The target is an ArnR1-like winged helix-turn-helix domain-containing protein from Methanosarcinales.

Target sequence: MKDNNDVVNIMDKLIGFVTGNPKREKILCALDSKQAVSSSRVAKTAHIIEASTEKILLELVENGLAKSVEDAYSLTETGREIKGRIEGFR

Starting minibinder: NNEEEFPENVSRPELRAGIAQVAVKILKFLEGRKEGSREEVKRMLIAMTRALIRQARKNGYKDYLRLAESLLRVVENA

Modelled complex:
């Protein structure tokens, strides 16, 4: 209980990074950890134009929440955890 | 210098992502959500965190060095 709060603060910053932009939250929640999803498919699911979707996906990759293989994106372990906490899942 | 597949020259965003990854793994370990042997997971987390410290120190990211050192203390005391 008196352990260093840096672990929690890192998690809170990632959650805030996602929830501080409604489009970023929608895009993160459209991703899956087991199956990679194309940028255009994510855009359709999130109802966000493709240009904005691609920019946000690259931001998610830069912050370690998503990974890309060619033109498809999936959640990292970090991204899955953040998505679960935002959606109330564990 | 070439004994690890874990490069020491990393960009600031790459180190930030690595710190986040290790922090998530540590949090899950503290919550009892690890799989496999507790001792093996703890040893792995210590090794990963020490690699982050080397990356932060070599590249001069003092803020991330402080964080990585804090993470190491957390996992060592768990």
């Amino acid at each position: 209980m008196k352990d260093n709060n840096d672990v929690v603060n890192i998690m809170d910053k990632l959650i805030g990074f996602v929830t501080g932009n409604p489009k970023r939250e929608k895009i993160l929640c459209a991703l899956d950890s087991k199956q990679a999803v194309s940028s255009s498919r994510v855009a359709k699911t999130a109802h966000i134009i493709e240009a904005s979707t691609e920019k946000i996906l690259l931001e998610l990759v830069e912050n370690g929440l998503a990974k890309s293989v060619e033109d498809a994106y999936s959640l990292t372990e970090t991204g899955r955890e953040i998505k679960g906490r935002i959606e109330g899942f564990r | 210098n070439n004994e690890e597949e874990f490069p020491e020259n990393v960009s600031r965003p790459e180190l930030r992502a690595g710190i986040a990854q290790v922090a998530v793994k540590i949090l899950k370990f503290l919550e009892g959500r690890k799989e496999g042997s507790r001792e093996e997971v703890k040893r792995m987390l210590i090794a990963m965190t020490r690699a982050l410290i080397r990356q932060a120190r070599k590249n001069g990211y003092k803020d991330y060095l402080r964080l990585a050192e804090s993470l190491l203390r957390v996992v060592e005391n768990a």

All structures and outcomes here are computed predictions, and none has been measured.

The first mutant is E31K, and the modelled interface deteriorates sharply. Binder E31, on helix 1, forms a salt bridge with target R85 while lying near the like-charged target E81. With lysine there, the binder has no reliable placement on the target. The likely reason is that attraction to R85 turns into repulsion, which any gain from E81 fails to offset. The starting design remains the running best.

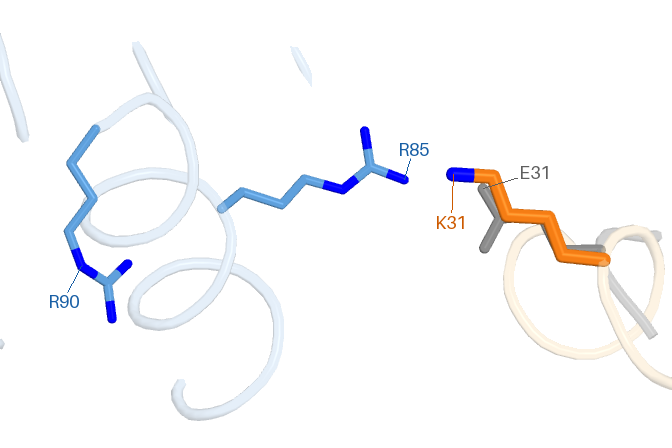
E31K is shown with target R85 and R90, with the old side chain in gray, the new one in orange and target residues in blue. These views use one predicted model apiece and draw its polar contacts as dashes; only those that persist from model to model count as bonds in the text.

With Q21S, predicted binding is stronger. This helix 1 position only grazes target T78, whether it holds glutamine or serine, so the contacts do not explain the gain. Q21S is carried forward in the running best.

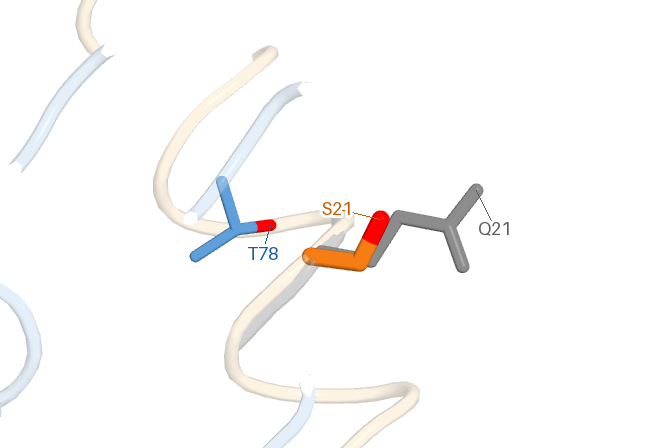
Q21S is shown with target T78.

L27E/K28H is expected to hurt badly. On helix 1, binder L27 rests against target V7 and M11, while binder K28 pairs with target E77 and leans on target E81. The mutant has no dependable bound structure. A carboxylate is a poor match for a hydrophobic patch, and a shorter, mostly neutral histidine is a poor substitute in a salt bridge. Either could account for the loss, and both are dropped.

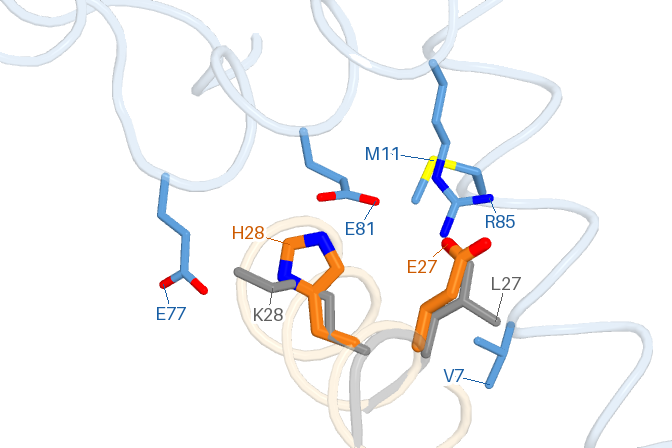
L27E/K28H is laid onto the earlier design's pose, with target V7, M11, E77, E81 and R85.

E14P leaves the modelled interface essentially unchanged. Neither side chain makes lasting contact with the target. Proline often disrupts a helix, but this position lies near the start of helix 1, where it is probably easier to accommodate. The running best keeps E14.

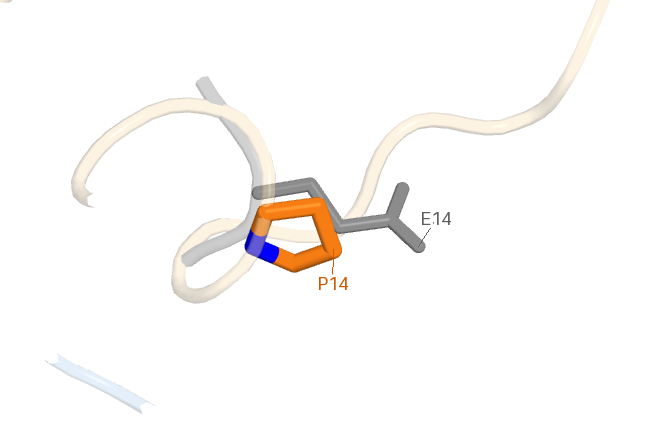
E14P is shown with no target residue close enough to be drawn.

Predicted binding is much weaker for L27I/R33A/L67F. In the running best, L27 covers target V7 and M11, the loop residue R33 forms a salt bridge with target E81 despite the nearby target R85, and L67 on helix 3 lies against target D6 and I10. The mutant cannot be placed with confidence. It removes a charge pair and reshapes hydrophobic side chains on both helices, so the cause cannot be narrowed down. None of these swaps is kept.

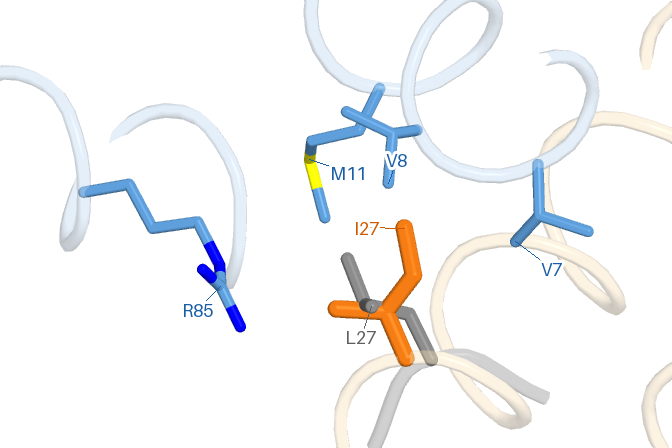
L27I is shown with target V7, V8, M11 and R85.

The modelled interface deteriorates greatly with A20Q/A23L/R66V. Binder A20, on helix 1, only brushes target I10, L14 and T78, whereas glutamine hydrogen-bonds to the backbone of target N63 and rests on T78. Leucine at binder position 23 extends alanine's contact with target I10 to V7 and M11. On helix 3, R66V gives up a salt bridge with target D6.

The surrounding contacts shift too. Binder R16 gains a hydrogen bond to the backbone of target E62, and binder S21 and V24 reach target E77. Meanwhile, binder P13, V24 and L67 lose their packing against target E62, M11 and D6, respectively. The larger side chains may be pushing the binder out of position, so their new contacts need not mean a better fit. The running best stands.

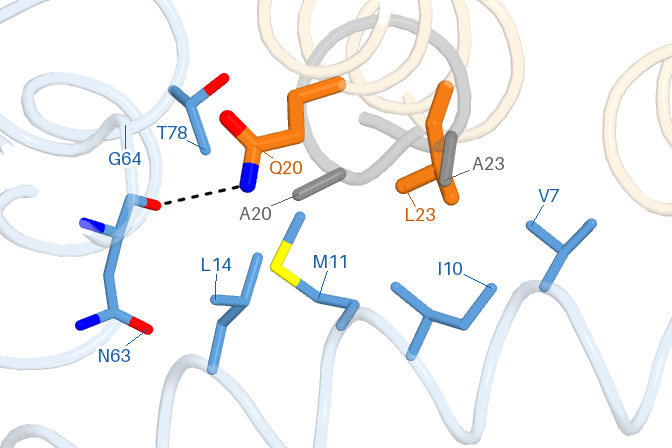
A20Q/A23L is shown with target V7, I10, M11, L14, N63, G64 and T78.

P13R/A20L/L67A is expected to hurt severely. Before the swaps, binder P13 sits against target E62, binder A20 lightly touches target I10, L14 and T78, and binder L67 covers target D6 and I10. Afterwards, no trustworthy complex emerges. Crowding at position 20 and lost packing at 67 are both plausible, though neither can be separated from the change at 13. The mutant is set aside.

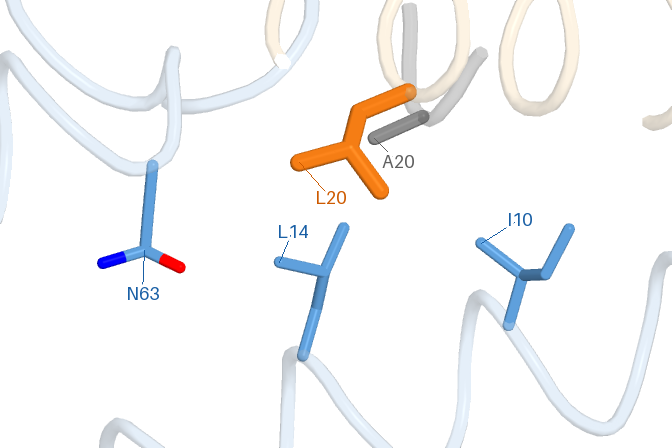
A20L is shown with target I10, L14 and N63.

The modelled interface improves with A20N/S21R/E35K. Where alanine made only glancing contact, binder N20 packs against target L14 and hydrogen-bonds to the backbone of target N63. A short amide seems suited to this spot, where a hydrophobic side chain lies beside an available backbone group. Binder R21 still only skims target T78, and loop position 35 makes no lasting contact as either glutamate or lysine.

Elsewhere, binder I26 now meets target V7, while the salt bridge from binder R66 to target D6 and the packing of binder V74 on target D3 disappear. N20 offers the most visible explanation, but the other swaps add positive charge that could suit this acidic surface. All three enter the running best.

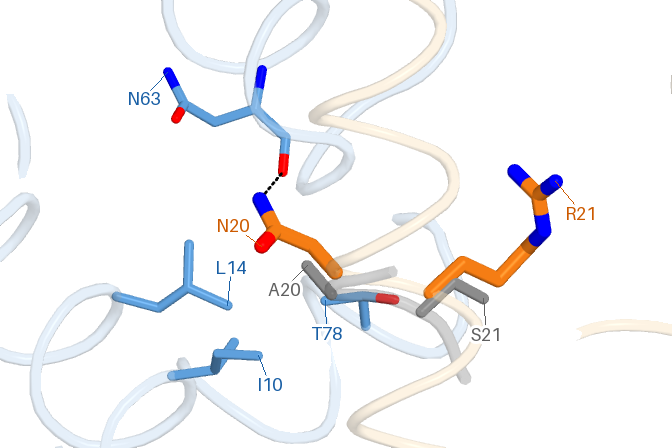
A20N/S21R is shown with target I10, L14, N63 and T78.

For A23I/L71V, predicted binding is far weaker. Isoleucine at binder position 23 adds target V7 to alanine's contact with target I10. On helix 3, shortening L71 to valine leaves only a light touch on those same residues. Binder I26 loses target V7, although binder R73 and V74 pick up target D3. Added bulk on one helix apparently does not replace lost reach on the other, and may itself get in the way. Both swaps are dropped.

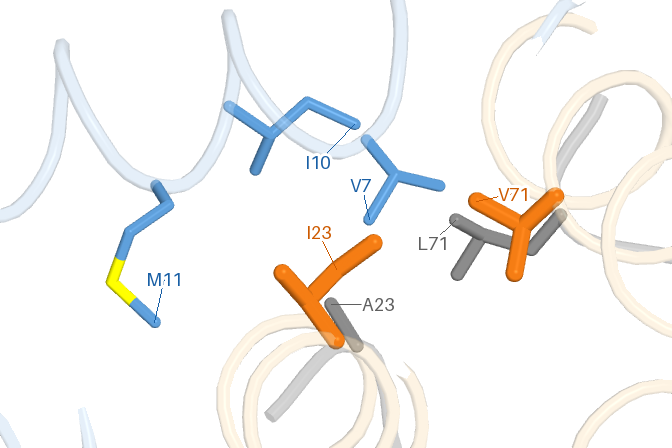
A23I/L71V is shown with target V7, I10 and M11.

N20T/S70T makes the modelled interface deteriorate steeply. Binder T20 still rests on target L14 but lacks asparagine's hydrogen bond to the target N63 backbone. Likewise, binder T70 on helix 3 stays against target D6 without serine's hydrogen bond. Binder V24 also loses target T78, while binder R73 and V74 gain target D3. Threonine has a hydroxyl, but its branched shape may keep that group from pointing where it is needed. The running best retains N20 and S70.

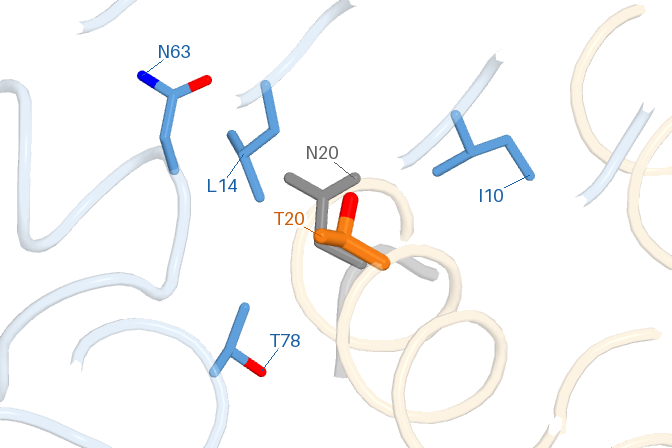
N20T is shown with target I10, L14, N63 and T78.

L27V makes no appreciable difference to predicted binding. Valine packs against target V7 and M11, as leucine does. Binder R66 regains its salt bridge with target D6, binder S70 reaches target D3, and binder K28 is no longer close to the like-charged target R80, but binder L71 loses target I10. Position 27 seems to tolerate a smaller side chain that still covers the hydrophobic patch. With no clear gain, L27 stays.

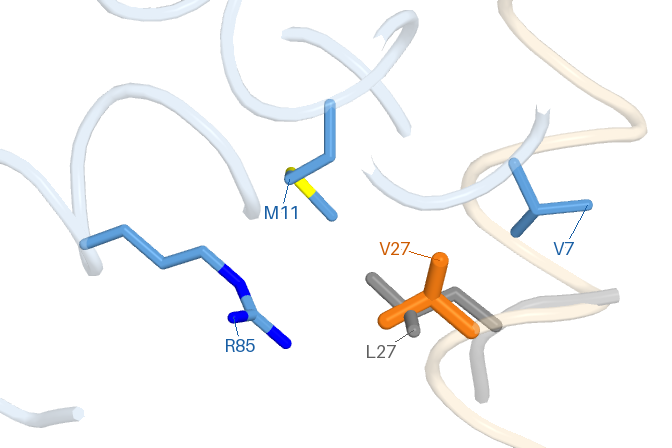
L27V is shown with target V7, M11 and R85.

A23K/K28A/L71I is expected to hurt a great deal. In the running best, A23 lies on target I10, K28 pairs with target E77 while near target R80, and L71 covers target V7 and I10. The mutant finds no convincing binding position. It brings a charge to the hydrophobic patch, removes a salt-bridging lysine and alters the branching at 71, any of which could contribute. It is not carried forward.

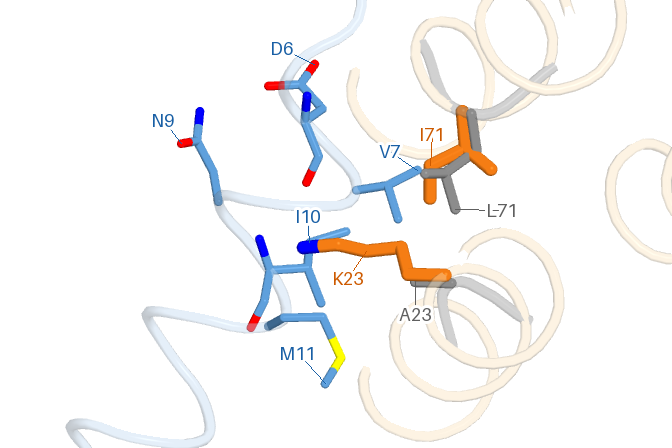
A23K/L71I is laid onto the earlier design's pose, with target D6, V7, N9, I10 and M11.

Predicted binding becomes much weaker with R66H/S70D/L71N, all on helix 3. Binder position 66 goes from grazing target D6 to making no lasting contact. Aspartate at 70 replaces serine's hydrogen bond to D6 with a neighboring negative charge, and asparagine at 71 scarcely reaches target V7 and I10, which leucine covered. Binder K34 also loses its salt bridge with target E77. Repulsion and poorer hydrophobic packing probably both matter. The running best is unchanged.

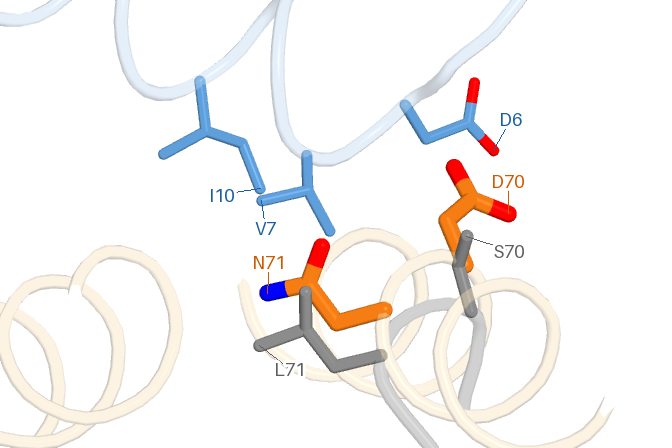
L71N/S70D is shown with target D6, V7 and I10.

F6Y/V74S is expected to help. Binder position 6 lies in a loop and has no lasting target contact with either ring. On helix 3, binder V74 packed against target V7, whereas serine hydrogen-bonds to target N4 and the backbone of target D3. Binder L30 also settles against N4, and binder K28 is no longer near target R80. A small hydroxyl appears to suit this polar edge of the hydrophobic patch, though an indirect effect of F6Y cannot be excluded. Both swaps join the running best.

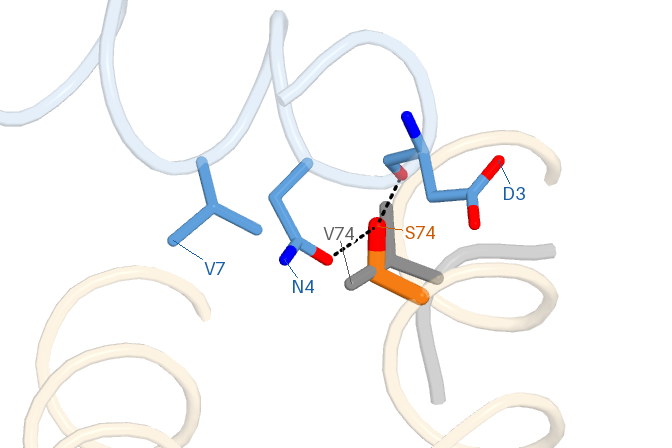
V74S is shown with target D3, N4 and V7.

With R21Y/R33L, the modelled interface deteriorates. Binder R21 only brushed target G64 and T78, while tyrosine packs against target E77. Leucine at binder position 33 has no lasting contact, so it loses the salt bridge to target E81 along with the unfavorable proximity to target R85. Binder K28 switches its salt bridge from E77 to E81, binder R16 loses its bridge to target E62, and binder V24 leaves target T78. Removing two arginines seems to upset charge pairing along this acidic face. Neither swap is kept.

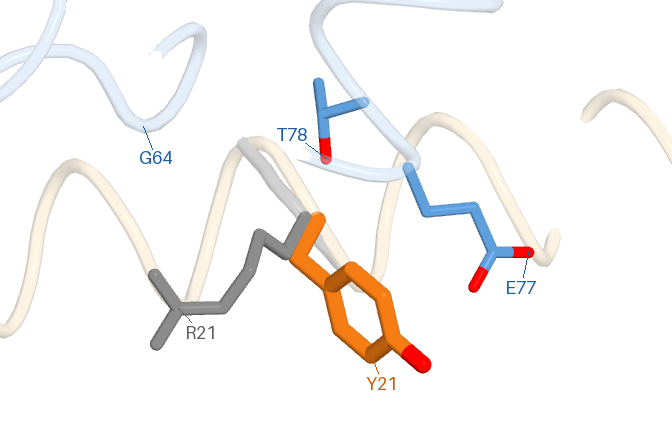
R21Y is shown with target G64, E77 and T78.

Predicted binding is weaker for R16N/A17K/L67M. Binder R16, on helix 1, forms a salt bridge with target E62 and a hydrogen bond with target N63, but the shorter asparagine hardly reaches either. Lysine at binder position 17 packs along target E62, N63 and G64, which alanine only skimmed, yet forms no replacement salt bridge. Binder M67 keeps leucine's contact with target I10 but not D6, and binder P13 loses E62. The added packing probably cannot make up for the lost interactions, and the running best stays as it is.

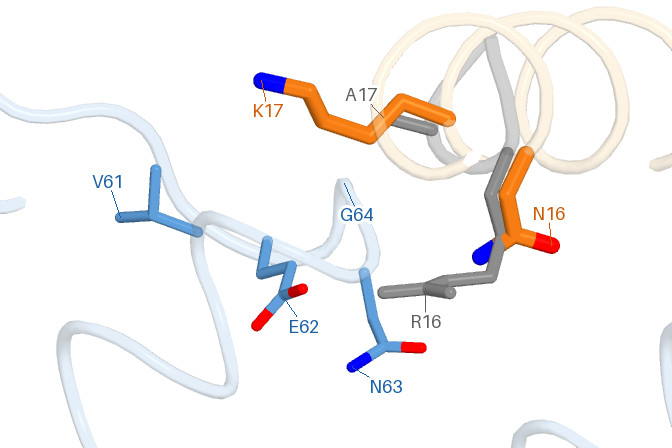
A17K/R16N is shown with target V61, E62, N63 and G64.

The best design overall is F6Y/A20N/Q21R/E35K/V74S relative to the start, with position 21 reaching arginine by way of serine. Its predicted binding is far stronger than the starting design's, and its interface is modelled with confidence.

Final sequence: NNEEEYPENVSRPELRAGINRVAVKILKFLEGRKKGSREEVKRMLIAMTRALIRQARKNGYKDYLRLAESLLRSVENA

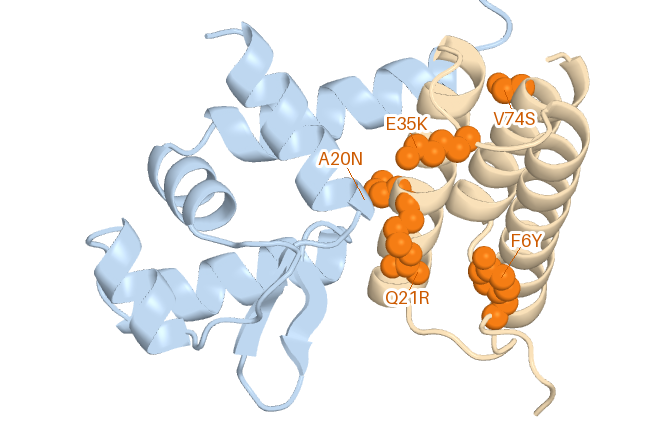
The final complex is shown with the target in pale blue, the binder in pale orange and side chains that differ from the start as orange spheres.

The predictions favor a binder that covers target V7, I10 and M11 with closely fitting aliphatic side chains from helices 1 and 3: binder A23, V24, I26, L27, L67 and L71. Valine also serves at 27. Mutants that enlarge A23 or replace L67 or L71 all fare worse, although each carries other swaps.

Around that patch, the predictions favor compact hydrogen-bonding side chains: binder N20 for the target N63 backbone, binder S70 for target D6, and binder S74 for target D3 and N4. They also favor long basic side chains facing the target's acids, with binder R16 at target E62, binder K25, K28 and K34 at target E77, and binder R33 at target E81. Binder position 31 is best kept acidic, opposite target R85.

The clearest thing to avoid is lysine at binder position 31, which alone is expected to hurt greatly. The combined mutants also argue against charges in the hydrophobic patch, an acid beside target D6, threonines in place of binder N20 and S70, and extra packing gained at the cost of established salt bridges.